# Tuning a minibinder against a DUF19 domain

How do you cover exposed aromatic and aliphatic side chains when lysines, glutamates and glutamines lie all around them? Burying greasy surface is favorable, but stripping water from a polar group is costly unless it gets a new partner. That is the problem posed by this largely helical site on a DUF19 domain-containing protein from Panagrolaimus sp. JU765.

Target sequence: MDKYTNYLFAQGPKAMAQICTWINKKNTCEMPFSADCHNVDSYMKIFNTQDFVEADNFFTTEAINVWECGPGYDMTMDNFYCKLTIHNQHDDELKSCETQVLDNFNHDFNCKYANQYVSCVTNVYQKYCGIAAAKFGCNWAEVAMKVDVPQCNNTLPVC

Starting minibinder: LFRFYSGYFFFEFLLDPPDDDDYDPDFIEFFKDLSEEFKREMREAKKTGDKGWLRKFFKRNFSSS

The predicted pose of the binder on its target:
């Protein structure tokens, strides 16, 4: 378990509130997401990586953090321990959702695969934490799809 | 999708960690200590020419994979 995850478990939701206080304060290249600084090419330069999928994951995670500290704050706080537990103990099931959507898109692009990804994540959250967590998981996964495949925005399920 | 619980904002955070009264002392201490480690590894990477240090630092400290 990494230092950040240990810190979050030890401090609880108050740590997230502190992180969100910082994220909501702005720097030159930060909130709201500035396309000038927060794009895949910038992440590839900053992290010195040629792996586009890895760089895109940094960008997607940044967008999720913005949502978690903004419109999704109440849901994130309500599901803090559930999210932390799933990402720490059931990461393989979430990675399976990611692998499926990536493989499907590489085969034949179709917006239905974005819906399948959202459903997959929703089911993981529901399985371990119940219906309230399922709504959080659904919205969390939709933020990722809205960033990665914005052309599919109109066909995503209503959470 | 990559498993960061925190994204690029933590890069800026580690360069200039919070030190004001808006934050709890435990929060300030954790990120101050992590910032010191970050800056030390940045200096070391500059000496050795390790161009992948930043990704390794974030993978070790902020994500599971």

The structures here are models, so read every effect on binding as a prediction rather than a measurement. Each variant is built on the best design so far, called the reference, and compared with it.

## 1. F9K+F13I+P18I

This variant's predicted grip on the target is about the same as before. In the binder's first helix, Phe9 lies against a patch including target Trp22, Ile23, Phe33 and Val66, whereas Lys9 only grazes the area. Both new isoleucines keep contact with target Trp22. The contacts don't explain why losing the ring costs so little.

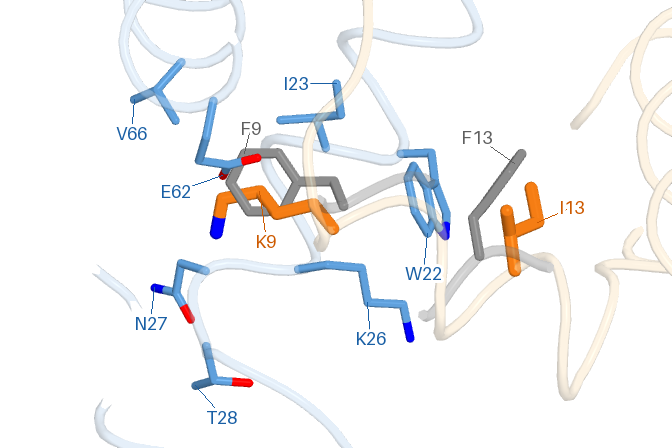
F9K and F13I near target Trp22, Ile23 and Val66, with old side chains gray, new ones orange and target residues blue. Here and below, any dashes link polar atoms that lie close in one sampled model; only those that persist from model to model count as bonds in the text.

## 2. F10L+E37H

The modeled complex is likely no tighter or looser than the reference's. Leu10 keeps target Tyr4 but trades Ile19 for Trp22, and His37, in the second helix, gives up the salt bridge to target Lys3. The pose shifts and binder Asp16 pairs with target Lys26, which may compensate.

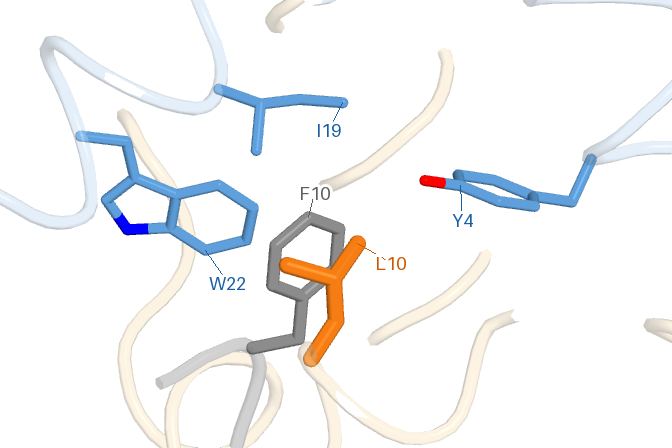
F10L with target Tyr4, Ile19 and Trp22.

## 3. D24P+F30Y+F62Y

Were the binder to take on these changes, the predicted result would be a large loss of binding. No reliable pose emerges. In the reference, Asp24's backbone hydrogen-bonds to target Gln18, while Phe30 and Phe62 both rest on target Tyr4. Proline constrains the backbone and the hydroxyls need partners, so any of these could be responsible.

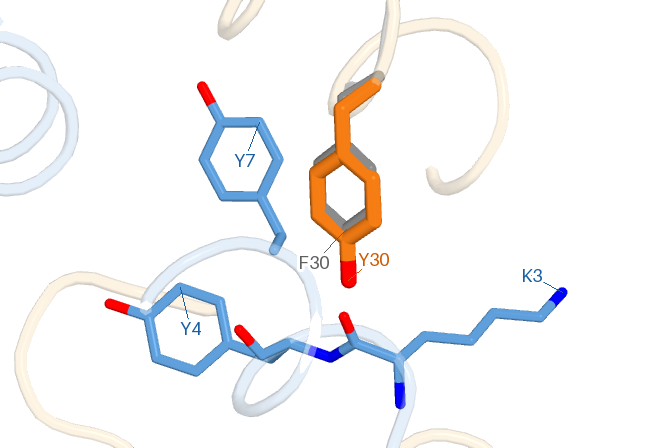
F30Y, laid onto the earlier pose, with target Lys3, Tyr4 and Tyr7.

## 4. E12N+D26F

The variant is predicted to hold the target about as firmly as before. Asn12 removes a negative charge near target Glu30 but loses the contact with target Trp22. Phe26 settles against target Gln11, which Asp26 only brushes. These gains and losses may cancel.

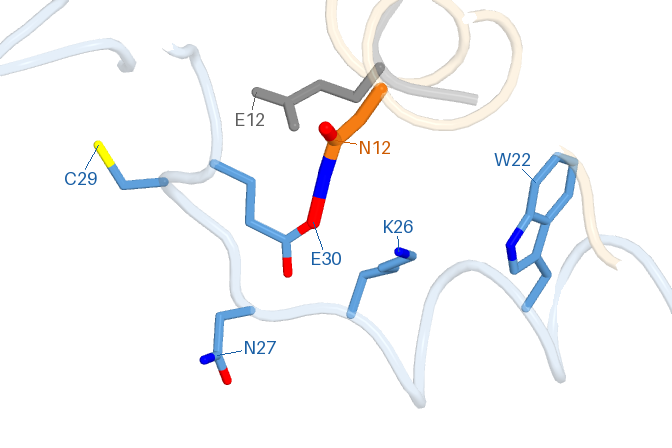
E12N with target Trp22, Lys26 and Glu30.

## 5. Y23E+S65Y

The complex is likely no different in strength, although the modeled pose moves. Loop residue Tyr23 covers target Gln18, Thr21 and Trp22, while Glu23 finds no steady partner. At the binder's C-terminus, Tyr65 swaps a hydrogen bond to target Lys95 for packing against target Tyr4, Leu8 and Lys83, possibly offsetting that loss.

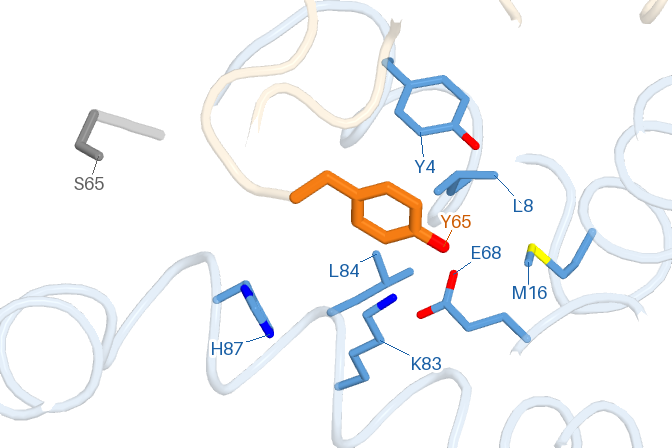
S65Y, with the old binder laid onto the new pose, near target Tyr4, Leu8 and Lys83.

## 6. L1M+G7S

With these changes, the expected result is an improvement in binding. Gly7, just before the first helix, hardly reaches the target. Ser7 fits against target Thr61 and Glu62 and hydrogen-bonds to Asn65, a sensible job for a small hydroxyl on a polar surface.

Met1 exchanges leucine's contacts with target Thr60, Glu98 and Tyr117 for a backbone hydrogen bond to target Asn57, and binder Arg3 reaches target Trp140. The credit can't be split, and both changes enter the reference.

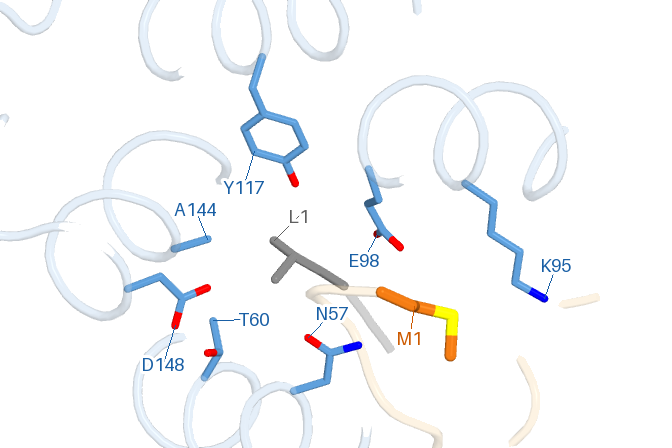
L1M with target Asn57, Thr60, Glu98 and Tyr117.

## 7. E12A+F27Y

The predicted grip is far looser than before. Ala12 still touches target Trp22. In the second helix, Tyr27 keeps target Gln18 but leaves Ile19 for Tyr7, and binder Phe9 loses target Trp22. A hydroxyl may fit poorly beside that isoleucine, though the alanine could contribute too.

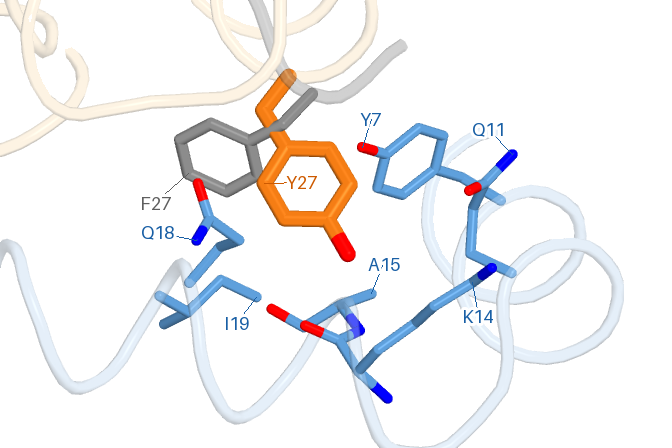
F27Y with target Tyr7, Gln18 and Ile19.

## 8. F58Y

The modeled complex is likely looser than the reference's. In the third helix, Tyr58 keeps target Phe47 and adds target Phe58, but binder Ser7 loses its hydrogen bond to target Asn65. I infer that the hydroxyl is unwelcome among these nonpolar rings and disturbs the fit elsewhere.

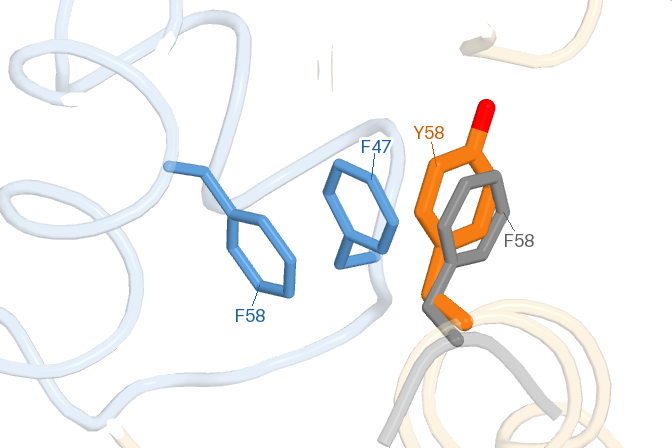
F58Y with target Phe47 and Phe58.

## 9. Y23S+N61Y

Adopting this pair is predicted to cause a large loss of binding. Ser23 replaces the ring's broad packing with hydrogen bonds to target Gln18 and Trp22. In the third helix, Tyr61 leans on target Lys3 and loses Asn61's backbone hydrogen bond to target Tyr4. Variant 5 tolerates losing Tyr23, albeit in a shifted pose, so the missing ring may not be the whole story.

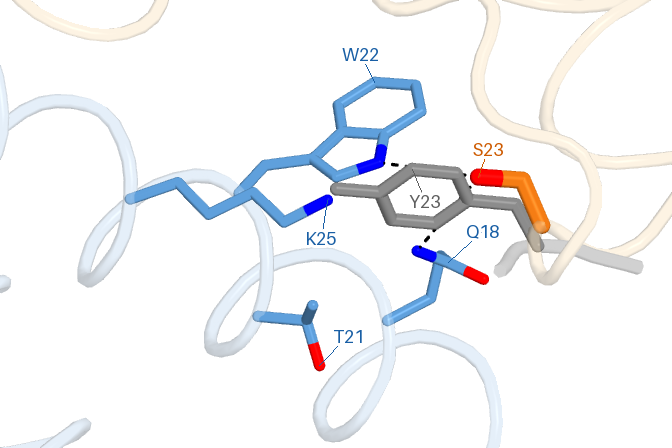
Y23S with target Gln18, Thr21 and Trp22.

## 10. D22W+F62H

This variant's computed hold on the target is much weaker. Trp22 in the binder's loop touches target Thr21 but forfeits Asp22's salt bridge to target Lys25. His62 stays on target Tyr4 and adds target Asp2, and the pose shifts. As in variant 3, a more polar ring at position 62 accompanies a large drop, though neither variant isolates it.

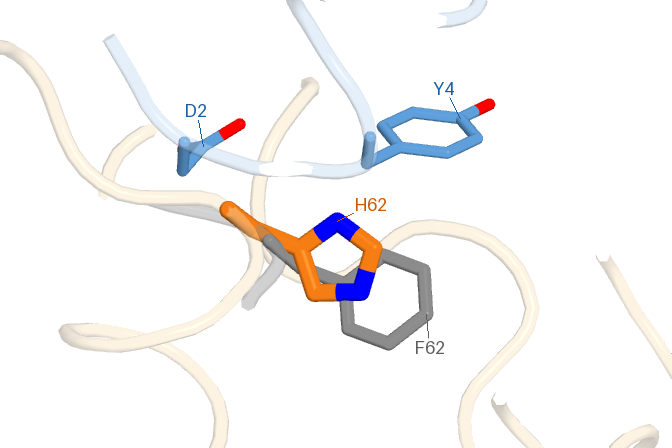
F62H with target Asp2 and Tyr4.

## 11. F13M

The complex is likely tighter than the reference's in the model. Phe13, in the first helix, touches target Ile19 and Trp22, while Met13 keeps only Trp22. Binder Arg3 gains contacts with target Asn57 and Thr61. A flexible, unbranched side chain may let the binder seat better against the indole. Met13 is carried forward.

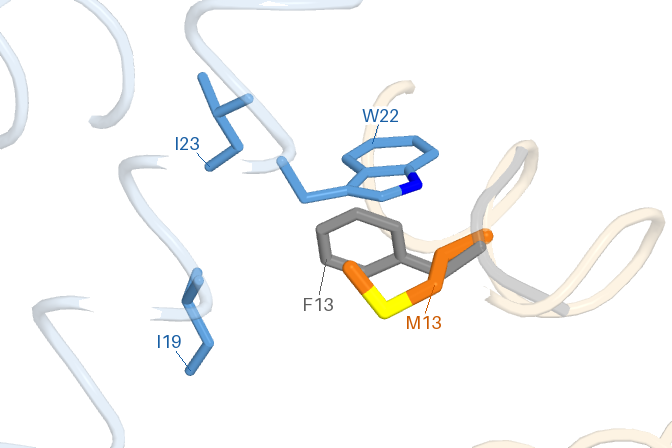
F13M with target Ile19, Trp22 and Ile23.

## 12. F4G+D26E+R60K

Making these changes is expected to improve binding. By now Phe4 only skims target His87, so glycine sacrifices little and may free the N-terminal loop. The longer Glu26 reaches target Gln11, while Lys60, like the arginine, stays at the fringe of target Asp2. The contacts single out no cause, and the whole set joins the reference.

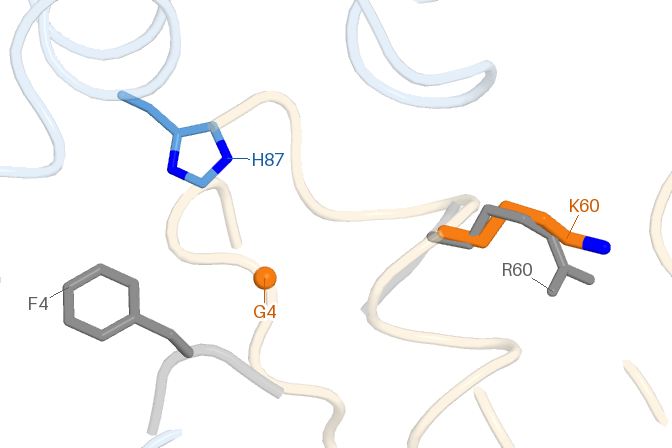
F4G and R60K, with the old binder laid onto the new pose and target His87 drawn.

## 13. M13Y+F27T

The predicted grip is much looser than before. Tyr13 touches target Trp22 and Lys26. Thr27 hydrogen-bonds to target Tyr7 and Gln18 but abandons Ile19. As in variant 7, that suggests polar contacts can't replace Phe27's hydrophobic cover, although undoing Met13 may also hurt.

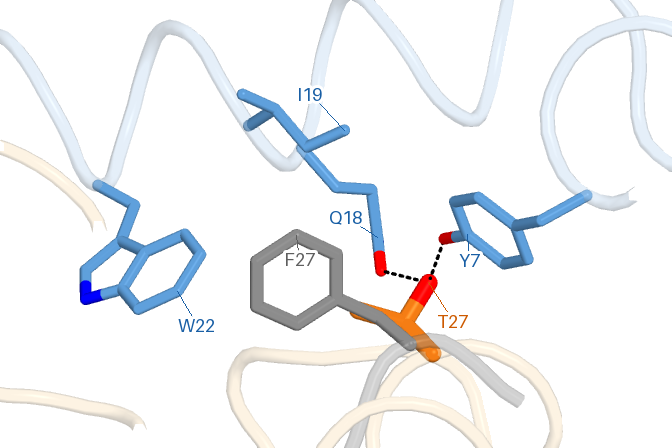
F27T with target Tyr7, Gln18 and Ile19.

## 14. F11Y

The modeled complex is likely about as tight as the reference's. Either ring at this first-helix position rests on target Ile46, so the hydroxyl presumably has room. The reference keeps Phe11.

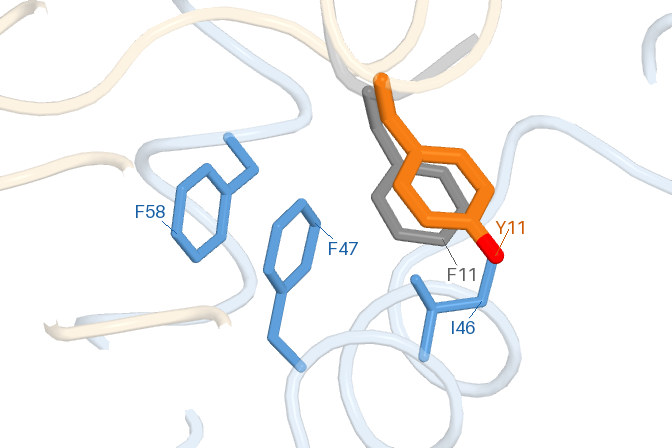
F11Y with target Ile46, Phe47 and Phe58.

## 15. E26D+E37D+N61Y

Were the binder to take these on, the predicted result would be a loss of binding. The shorter Asp26 draws back from target Gln11, while Asp37 preserves the salt bridge to target Lys3. Tyr61 again leans on that lysine, this time keeping the backbone bond to target Tyr4. Both variants with Tyr61 fare worse, which hints at crowding without proving it.

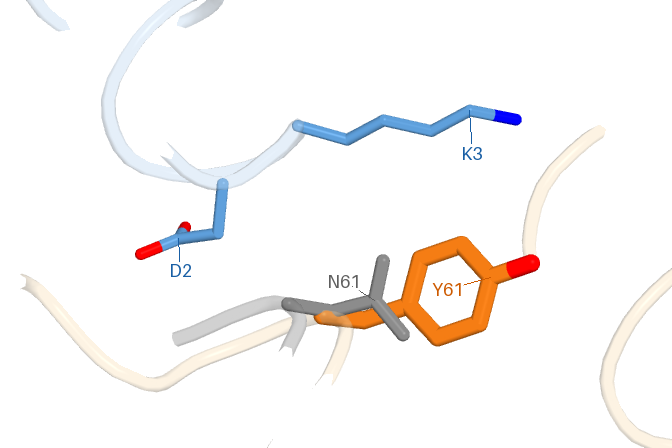
N61Y with target Asp2 and Lys3.

## 16. S6Y+F31W

This variant's predicted grip is tighter than before. Ser6 barely meets target Phe58, whereas Tyr6 packs against it, and binder Phe2 joins in. In the second helix, Trp31 keeps target Tyr4 but lets go of Ile19. Extra aromatic cover on target Phe58 is a plausible reason, though the changes aren't separated. Both are kept.

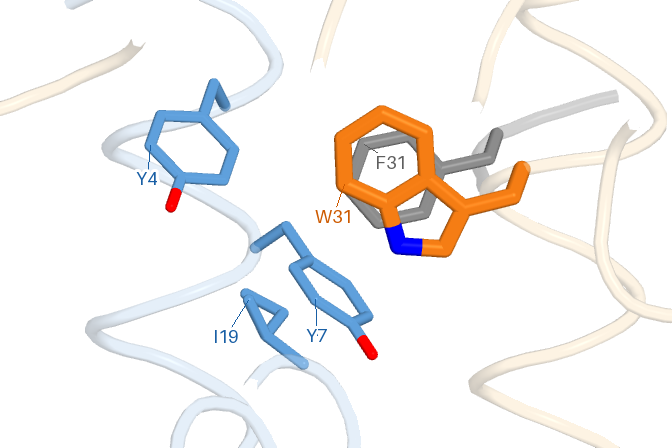
F31W with target Tyr4, Tyr7 and Ile19.

## What the target wants

The best design carries L1M+F4G+S6Y+G7S+F13M+D26E+F31W+R60K. It is predicted to bind far better than the start, with a confidently modeled interface.

Final sequence: MFRGYYSYFFFEMLLDPPDDDDYDPEFIEFWKDLSEEFKREMREAKKTGDKGWLRKFFKKNFSSS

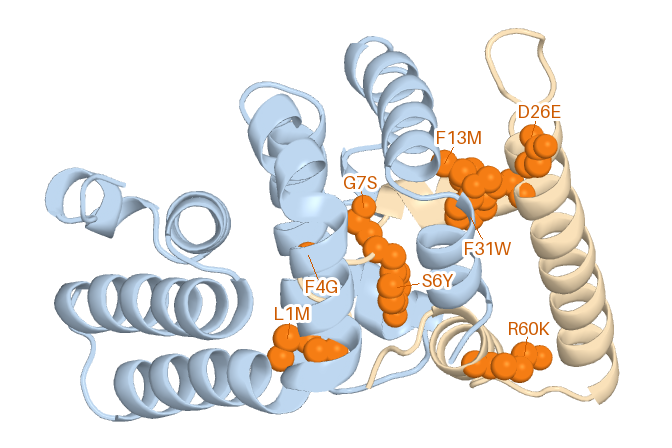
The final complex, with the target pale blue, the binder pale orange and side chains that differ from the start as orange spheres.

The predictions favor hydrophobic cover over the target's exposed nonpolar patches. Binder Phe10, Phe30, Trp31 and Phe62 surround target Tyr4, and Phe27 covers target Ile19. Binder Leu54 and Phe58 meet target Phe47, while Phe2, Tyr6 and Tyr8 meet target Phe58. Target Trp22 takes binder Phe9, Tyr23 and a flexible Met13, though the first two can be replaced in some combinations.

Around these patches, the models favor matched polar groups: a small Ser7 for target Asn65, Glu26 long enough to reach target Gln11, and acidic binder residues facing target Lys3, Lys25 and Lys26.

The clearest thing to avoid is tyrosine at binder position 58. More polar replacements for binder Phe27 or Phe62, and tyrosine at 61, also look unfavorable, though each appears only alongside other changes.